An arginine sits on a helix beside a strand at this binding site, putting a positive charge next to histidines and hydrophobic side chains. The target is a MaoC-like domain-containing protein from Alphaproteobacteria, possibly one domain of it, and the binder is a 65-residue minibinder. Every structure and outcome here is a model's prediction, untested by experiment.

Target: MIASLRPEQIETGASVSIEHRITEVDIDAFAALTGDVSPLHMDADFARSRGFRGRVAHGVLLSGFVSRLFGVHLPGRDCLLQSMTMKWAAPACAGDLLRFSATVSQISPAAGAMLAEVNVENVETGQLLAKGKVQAGFTGDVT

Starting binder: REVLTAAEARRLLREAPIGEALPPDAEPVPVEVEPDPDDPDRYLLYVVFTTRGERVVLVWPFRRR

Backbone model:
């Protein structure tokens, strides 16, 4: 099911979150798709030698779950992502349960634009892993 | 936090545009309401549902009057 919200229906402070456990299967699929086979993501012994708990998820893989917040839920089907700025404060490792959230900080129905602040957190430790800002437009304004 | 009756929750969902984000055959979910700490005239409506095996939490500001 995909949401269908128009900018006139959204106020600042509206938010959405999902939880997803990052797995080695997720990391493998992203690496297979993009070709980013860096050993930090692919080799657990290499990652541990560098001080991590295991295979590190690609930072931009996490941004894909952030994208889902907008494209599926808030605003959903009419969303067109225009910009995404992410700062990764700490890595996510395979097996971590993550929470991805977005909160609307500004909305302009006249401009057809929405700004949101995003967070990625480790649910089990409470650690902030990433934060960012997204600007989204809306398709389908012509008729 | 306030826990709404099913009738109250359905009424709020019909009046708020967030209903377009819910699956069409979703059953009523527990809905909580709390005051918005940043706006004394607003409340935050919490809606929880599952889609594709994942739990989704939506928070929707609204005004009571």
């Amino acid at each position: 099911m995909i949401a269908s919200l128009r900018p006139e229906q959204i106020e600042t402070g509206a938010s959405v979150s999902i939880e997803h456990r990052i797995t080695e299967v997720d990391i493998d699929a992203f690496a297979a798709l993009t070709g980013d086979v860096s050993p930090l993501h692919m080799d657990a012994d290499f990652a541990r030698s560098r001080g991590f708990r295991g295979r590190v998820a690609h930072g931009v893989l996490l941004s894909g779950f952030v994208s889902r917040l907008f494209g599926v839920h808030l605003p959903g089907r009419d969303c067109l992502l225009q910009s995404m700025t992410m700062k990764w404060a700490a890595p996510a490792c395979a097996g971590d349960l993550l929470r991805f959230s977005a909160t609307v900080s500004q909305i302009s129905p006249a401009a057809g634009a929405m700004l949101a602040e995003v967070n990625v957190e480790n649910v089990e430790t409470g650690q902030l892993l990433a934060k960012g800002k997204v600007q989204a437009g809306f398709t389908g304004d012509v008729t | 936090r306030e826990v709404l009756t099913a009738a109250e929750a359905r009424r709020l969902l019909r009046e708020a545009p967030i209903g377009e984000a819910l699956p069409p055959d979703a059953e009523p979910v527990p809905v909580e309401v709390e005051p918005d700490p940043d706006d004394p005239d607003r409340y935050l409506l919490y809606v929880v549902f599952t889609t594709r095996g994942e739990r989704v939490v939506l928070v929707w500001p609204f005004r009571r009057r």

That arginine is target R68, initially paired with binder E54. The binder's third strand runs along the target's, with V57 and V59 making backbone hydrogen bonds to target S17 and S15. Each round mutates the incumbent, the best binder so far.

Round 1 makes E20T and P61Q, and comes out far behind in the prediction. Helical E20 only grazes the target, while P61 rests against target G13 and A14. The mutant cannot be placed with confidence, so contacts cannot tell us which mutation is responsible.

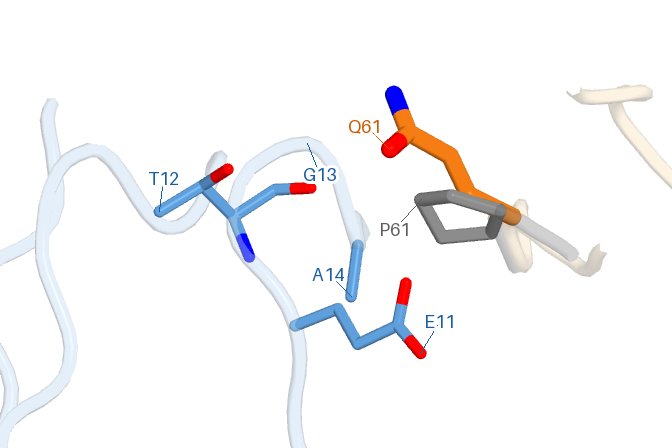
P61Q near target E11, T12, G13 and A14, with the old side chain gray, the new one orange and target residues blue. Dashes in these pictures mark polar contacts in a single prediction; the text goes by what most predictions agree on, which may be fewer bonds.

Round 2 pairs E20R with T51D and comes out ahead, becoming the incumbent. On the second strand, T51 hardly reaches the target, whereas D51 forms a salt bridge and a backbone hydrogen bond with target R68 and leans on target H73. R20 stays peripheral, so the new charge pair is the likelier explanation.

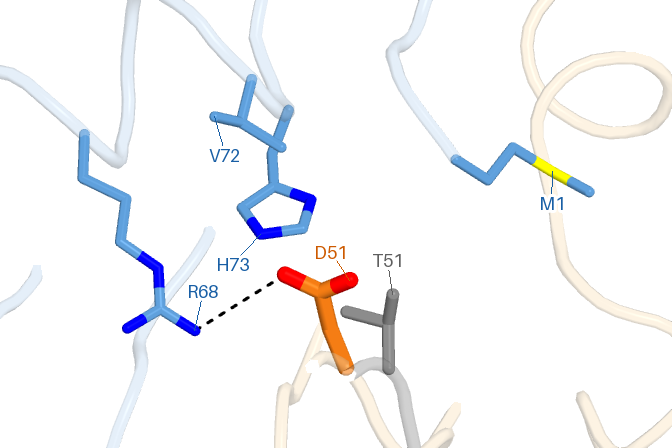
T51D with target M1, R68, V72 and H73.

With A21M, P23L and R63F, round 3 falls behind. Helical M21 gains contact with target A3, S4 and L5, but loop residue 23 leaves target M1, and both R63 and R42 lose salt bridges to target E11. The added packing apparently cannot cover those losses.

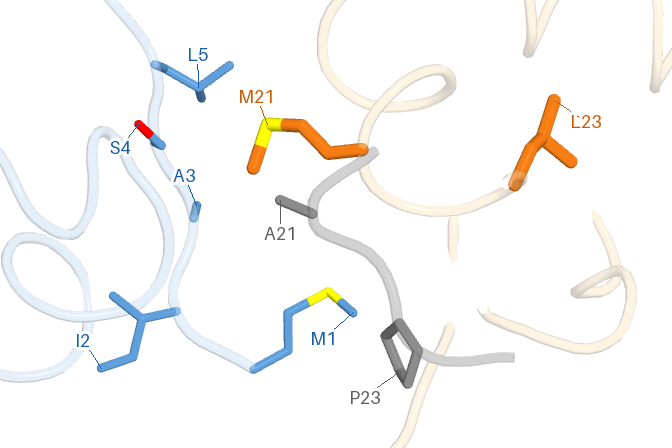
A21M and P23L beside target residues M1 through L5.

P17A, V56I and V59R leave round 4 level in the prediction, and the incumbent stays. A17 gives up proline's contact with target Q9, while I56 meets target I18 and H73 just as valine does. R59 keeps the strand pairing and adds a hydrogen bond to the target G13 backbone. Gains and losses may cancel.

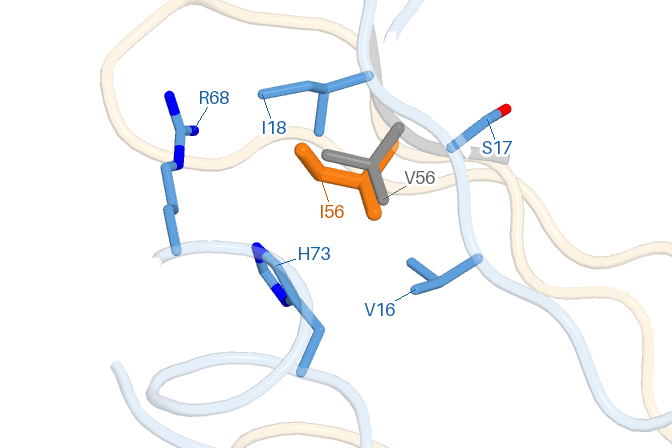
V56I among target V16, S17, I18, R68 and H73.

Round 5, A21L with R42K, comes out behind. L21 settles against target A3, but lysine on the second strand reproduces neither arginine's salt bridge to target E11 nor its hydrogen bond to the target T12 backbone. Arginine's broader, multi-donor tip may suit this loop better.

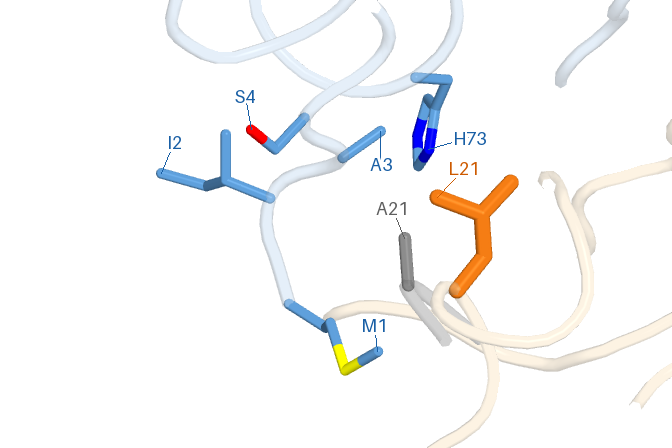
A21L near target M1, I2, A3, S4 and H73.

R42Y and D51V put round 6 behind too. Y42 loses both of arginine's links to the target loop. V51 still touches target H73 but has no charge to offer target R68, so polar anchors disappear at both ends of the site.

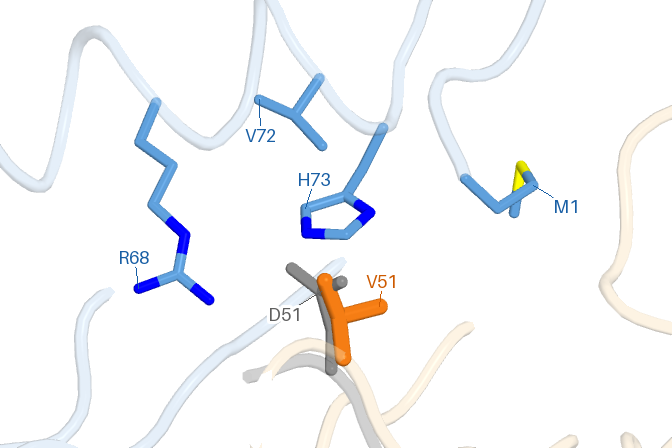
D51V facing target M1, R68, V72 and H73.

Round 7 combines D51I, L58Y and V59E, and the prediction places it behind. Y58 keeps leucine's contact with target V16 and adds a hydrogen bond to the target H73 backbone, while E59 preserves the strand pairing. I51, however, trades target R68 and H73 for M1, plausibly a poor exchange.

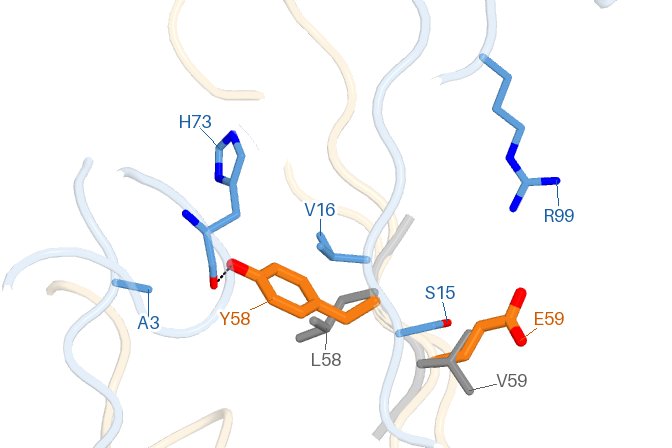
L58Y and V59E with target A3, S15, V16, H73 and R99.

For R42K, E54S and W60L in round 8, the result is far behind. K42 pairs with target E11 but misses T12. S54 hydrogen-bonds to target R68, losing the salt bridge and target H20. W60 spreads across target L5, Q9, I10, A14 and L74, a surface leucine seems too small to cover.

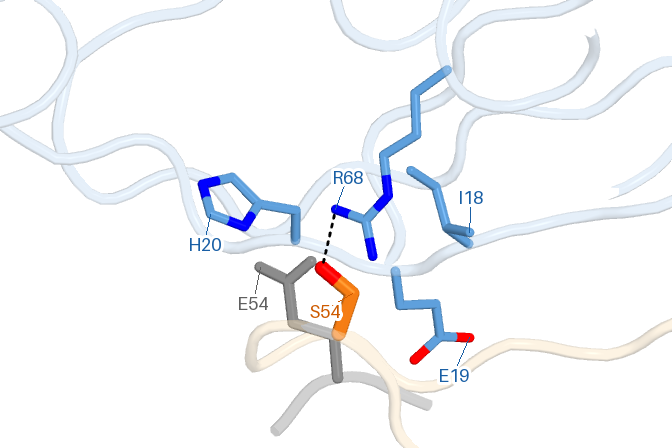
E54S beside target I18, E19, H20 and R68.

Round 9 brings L22V, P30S and E54Y, comes out ahead, and supplies the new incumbent. V22 and S30 make no lasting target contact. Y54 gives up the salt bridge but keeps a hydrogen bond to target H20 and lies against target I18, F65 and R68. Broader packing may compensate for the missing charge.

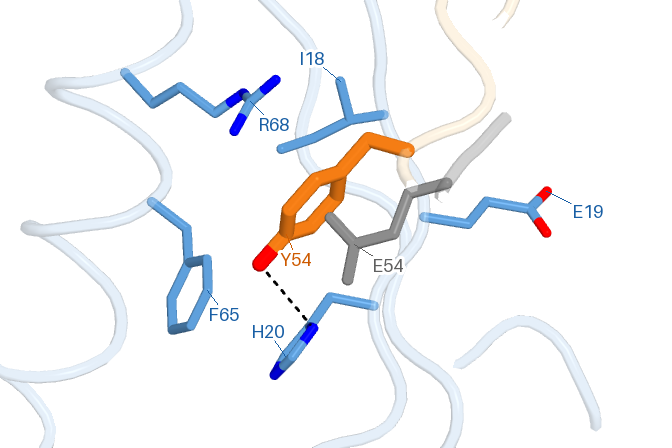
E54Y among target I18, E19, H20, F65 and R68.

V56Q, V57S and L58V send round 10 behind. Q56 shifts from target H73 to I18, and S57 adds a hydrogen bond to target S17, but V58 only brushes target V16, where leucine sits snugly. Binder R20 also loses hydrogen bonds to target S4. Thinner hydrophobic packing may contribute.

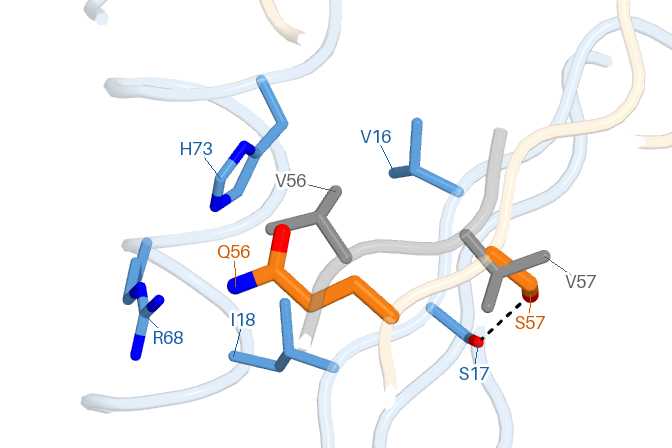
V56Q and V57S with target V16, S17, I18, R68 and H73.

Round 11 tries R42I, D51E and V57D, landing far behind. I42 drops the hydrogen bond to target T12, while D57 keeps the strand pairing. E51 has aspartate's charge yet loses the salt bridge to target R68, suggesting that one extra methylene misplaces the carboxylate.

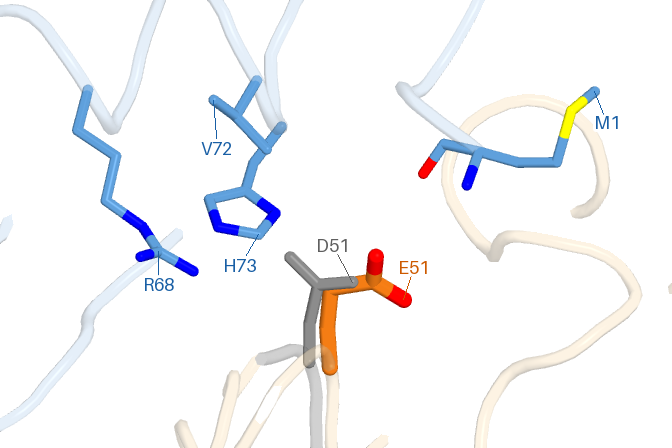
D51E near target M1, R68, V72 and H73.

With L4F, G19A and Y54D, round 12 comes out ahead and takes over as incumbent. Neither F4 nor A19 engages the target. D54 gives up tyrosine's packing with target I18 and F65 but restores the salt bridge to target R68 and holds target H20. Binder R55 now pairs its backbone with target E19, and R52 no longer sits close to the like-charged target R68. The short acid may help this end of the strand close up.

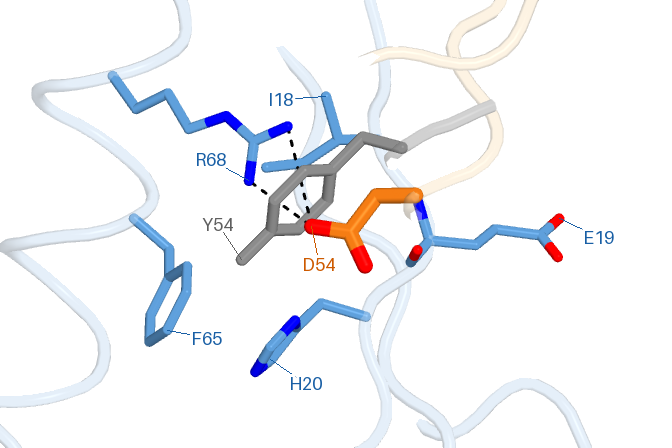
Y54D among target I18, E19, H20, F65 and R68.

A21M, R42Y and D54T leave round 13 far behind. M21 nestles against target A3, L5 and L74, but Y42 loses target T12. T54 hydrogen-bonds to target R68 without a salt bridge and lets go of target H20. Binder R55's pairing with target E19 also disappears, undoing much of the previous gain.

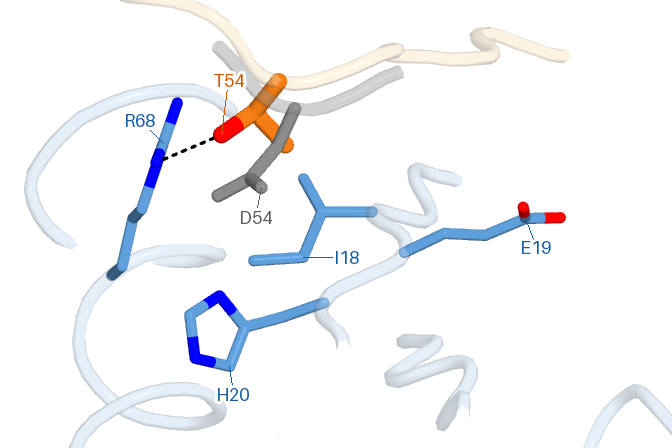
D54T beside target I18, E19, H20 and R68.

Round 14, carrying V22A, D54E and L58N, also finishes far behind. A22 loses a marginal touch with target M1, and E54 keeps target H20 and R68 but leaves E19. Binder R52 again approaches target R68. N58 still meets target V16, though a polar amide probably suits that hydrophobic neighbor poorly.

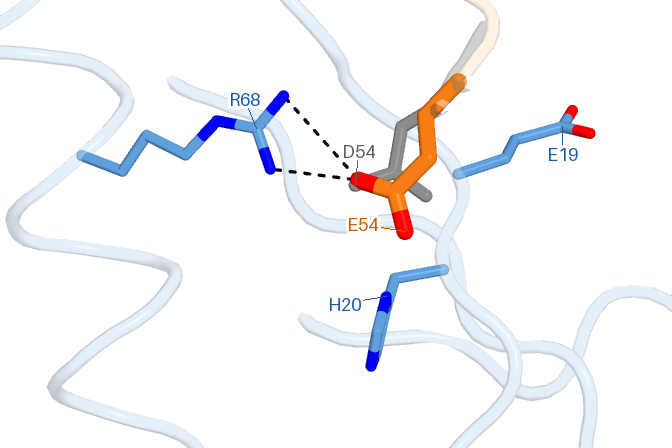
D54E with target E19, H20 and R68.

The prediction puts round 15, D51A with V59F, far behind. F59 keeps the strand pairing and adds contact with target S15. A51 retains the backbone hydrogen bond to target R68 but loses the salt bridge and target H73, which points to the aspartate side chain as valuable.

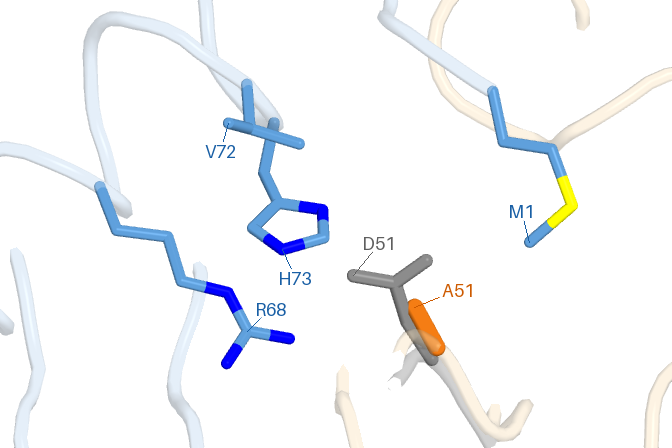
D51A facing target M1, R68, V72 and H73.

In round 16, P17Y, A21W and D51W come out far behind. Y17 leaves target Q9, and W21 meets target L5. W51 covers target I2, R68, V72 and H73 but forfeits the polar links to R68. Bulk appears to be a poor substitute here.

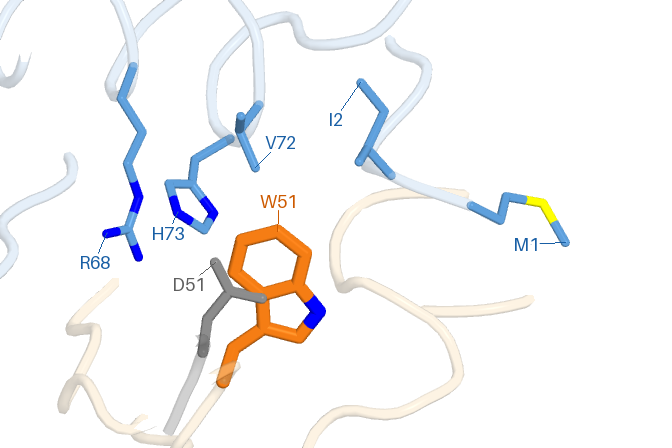
D51W against target M1, I2, R68, V72 and H73.

Round 17 introduces R20G, L58V and P61Q, and ends up behind. G20 skims less of the target's N-terminal segment, V58 still touches target V16, and Q61 keeps target G13 but loses A14. Binder R42 also releases target T12. Several small losses may add up, and glycine could loosen the helix.

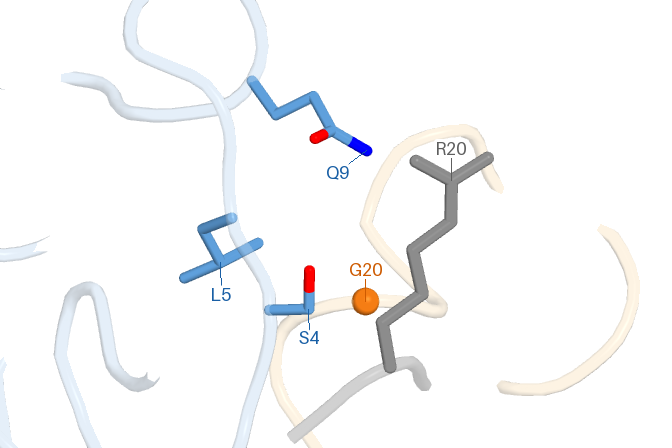
R20G near target S4, L5 and Q9.

I18L, V57A and V59E bring round 18 out behind. Binder residue 18 loses a faint touch with target L5, and binder V56 leaves target I18, but A57 and E59 keep their backbone hydrogen bonds. The contacts explain little, although valine's greater preference for strands could matter.

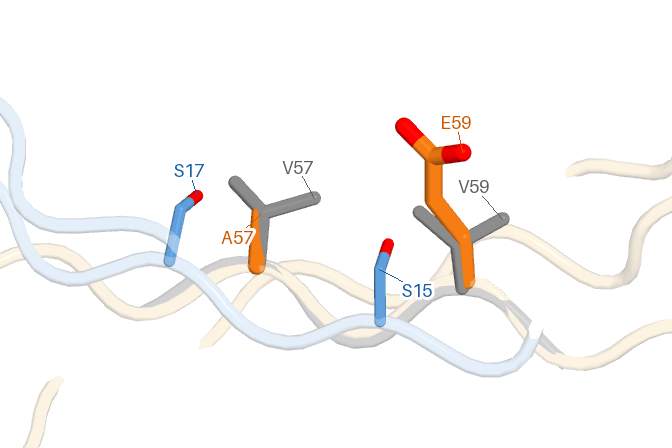
V57A and V59E opposite target S15 and S17.

The best design is therefore the round 12 incumbent, which comes out far ahead of the start in the prediction and has a confidently modelled interface. Relative to the start, it carries L4F, G19A, E20R, L22V, P30S, T51D and E54D.

Final binder: REVFTAAEARRLLREAPIARAVPPDAEPVSVEVEPDPDDPDRYLLYVVFTDRGDRVVLVWPFRRR

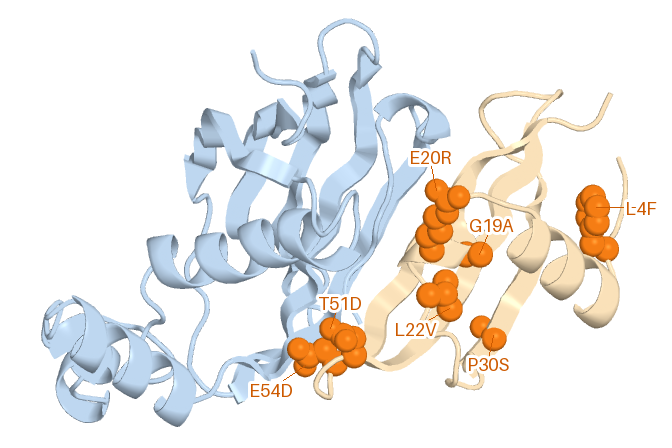
The final complex, with the target pale blue, the binder pale orange and side chains that differ from the start as orange spheres.

The predictions favor a binder strand paired with target S15, S17 and E19 through the backbones of positions 59, 57 and 55, with short acids at 51 and 54 engaging target R68. At 51, aspartate is the only residue tried that forms the salt bridge. At 54, aspartate also holds target H20, and tyrosine is a workable alternative. Around these, the predictions favor hydrophobic V56 and F49 against target H73, L58 against target V16, the broad ring of W60 over target L5, Q9, I10 and A14, and P61 beside target G13. Binder R42 supplies a hydrogen bond to the target T12 backbone.

Since mutations always arrive in groups, these individual preferences remain inferences. The predictions argue against replacing D51 or R42, using serine or threonine at 54, shrinking W60, making 58 smaller or polar, and counting on extra bulk at 21 to repay lost polar contacts.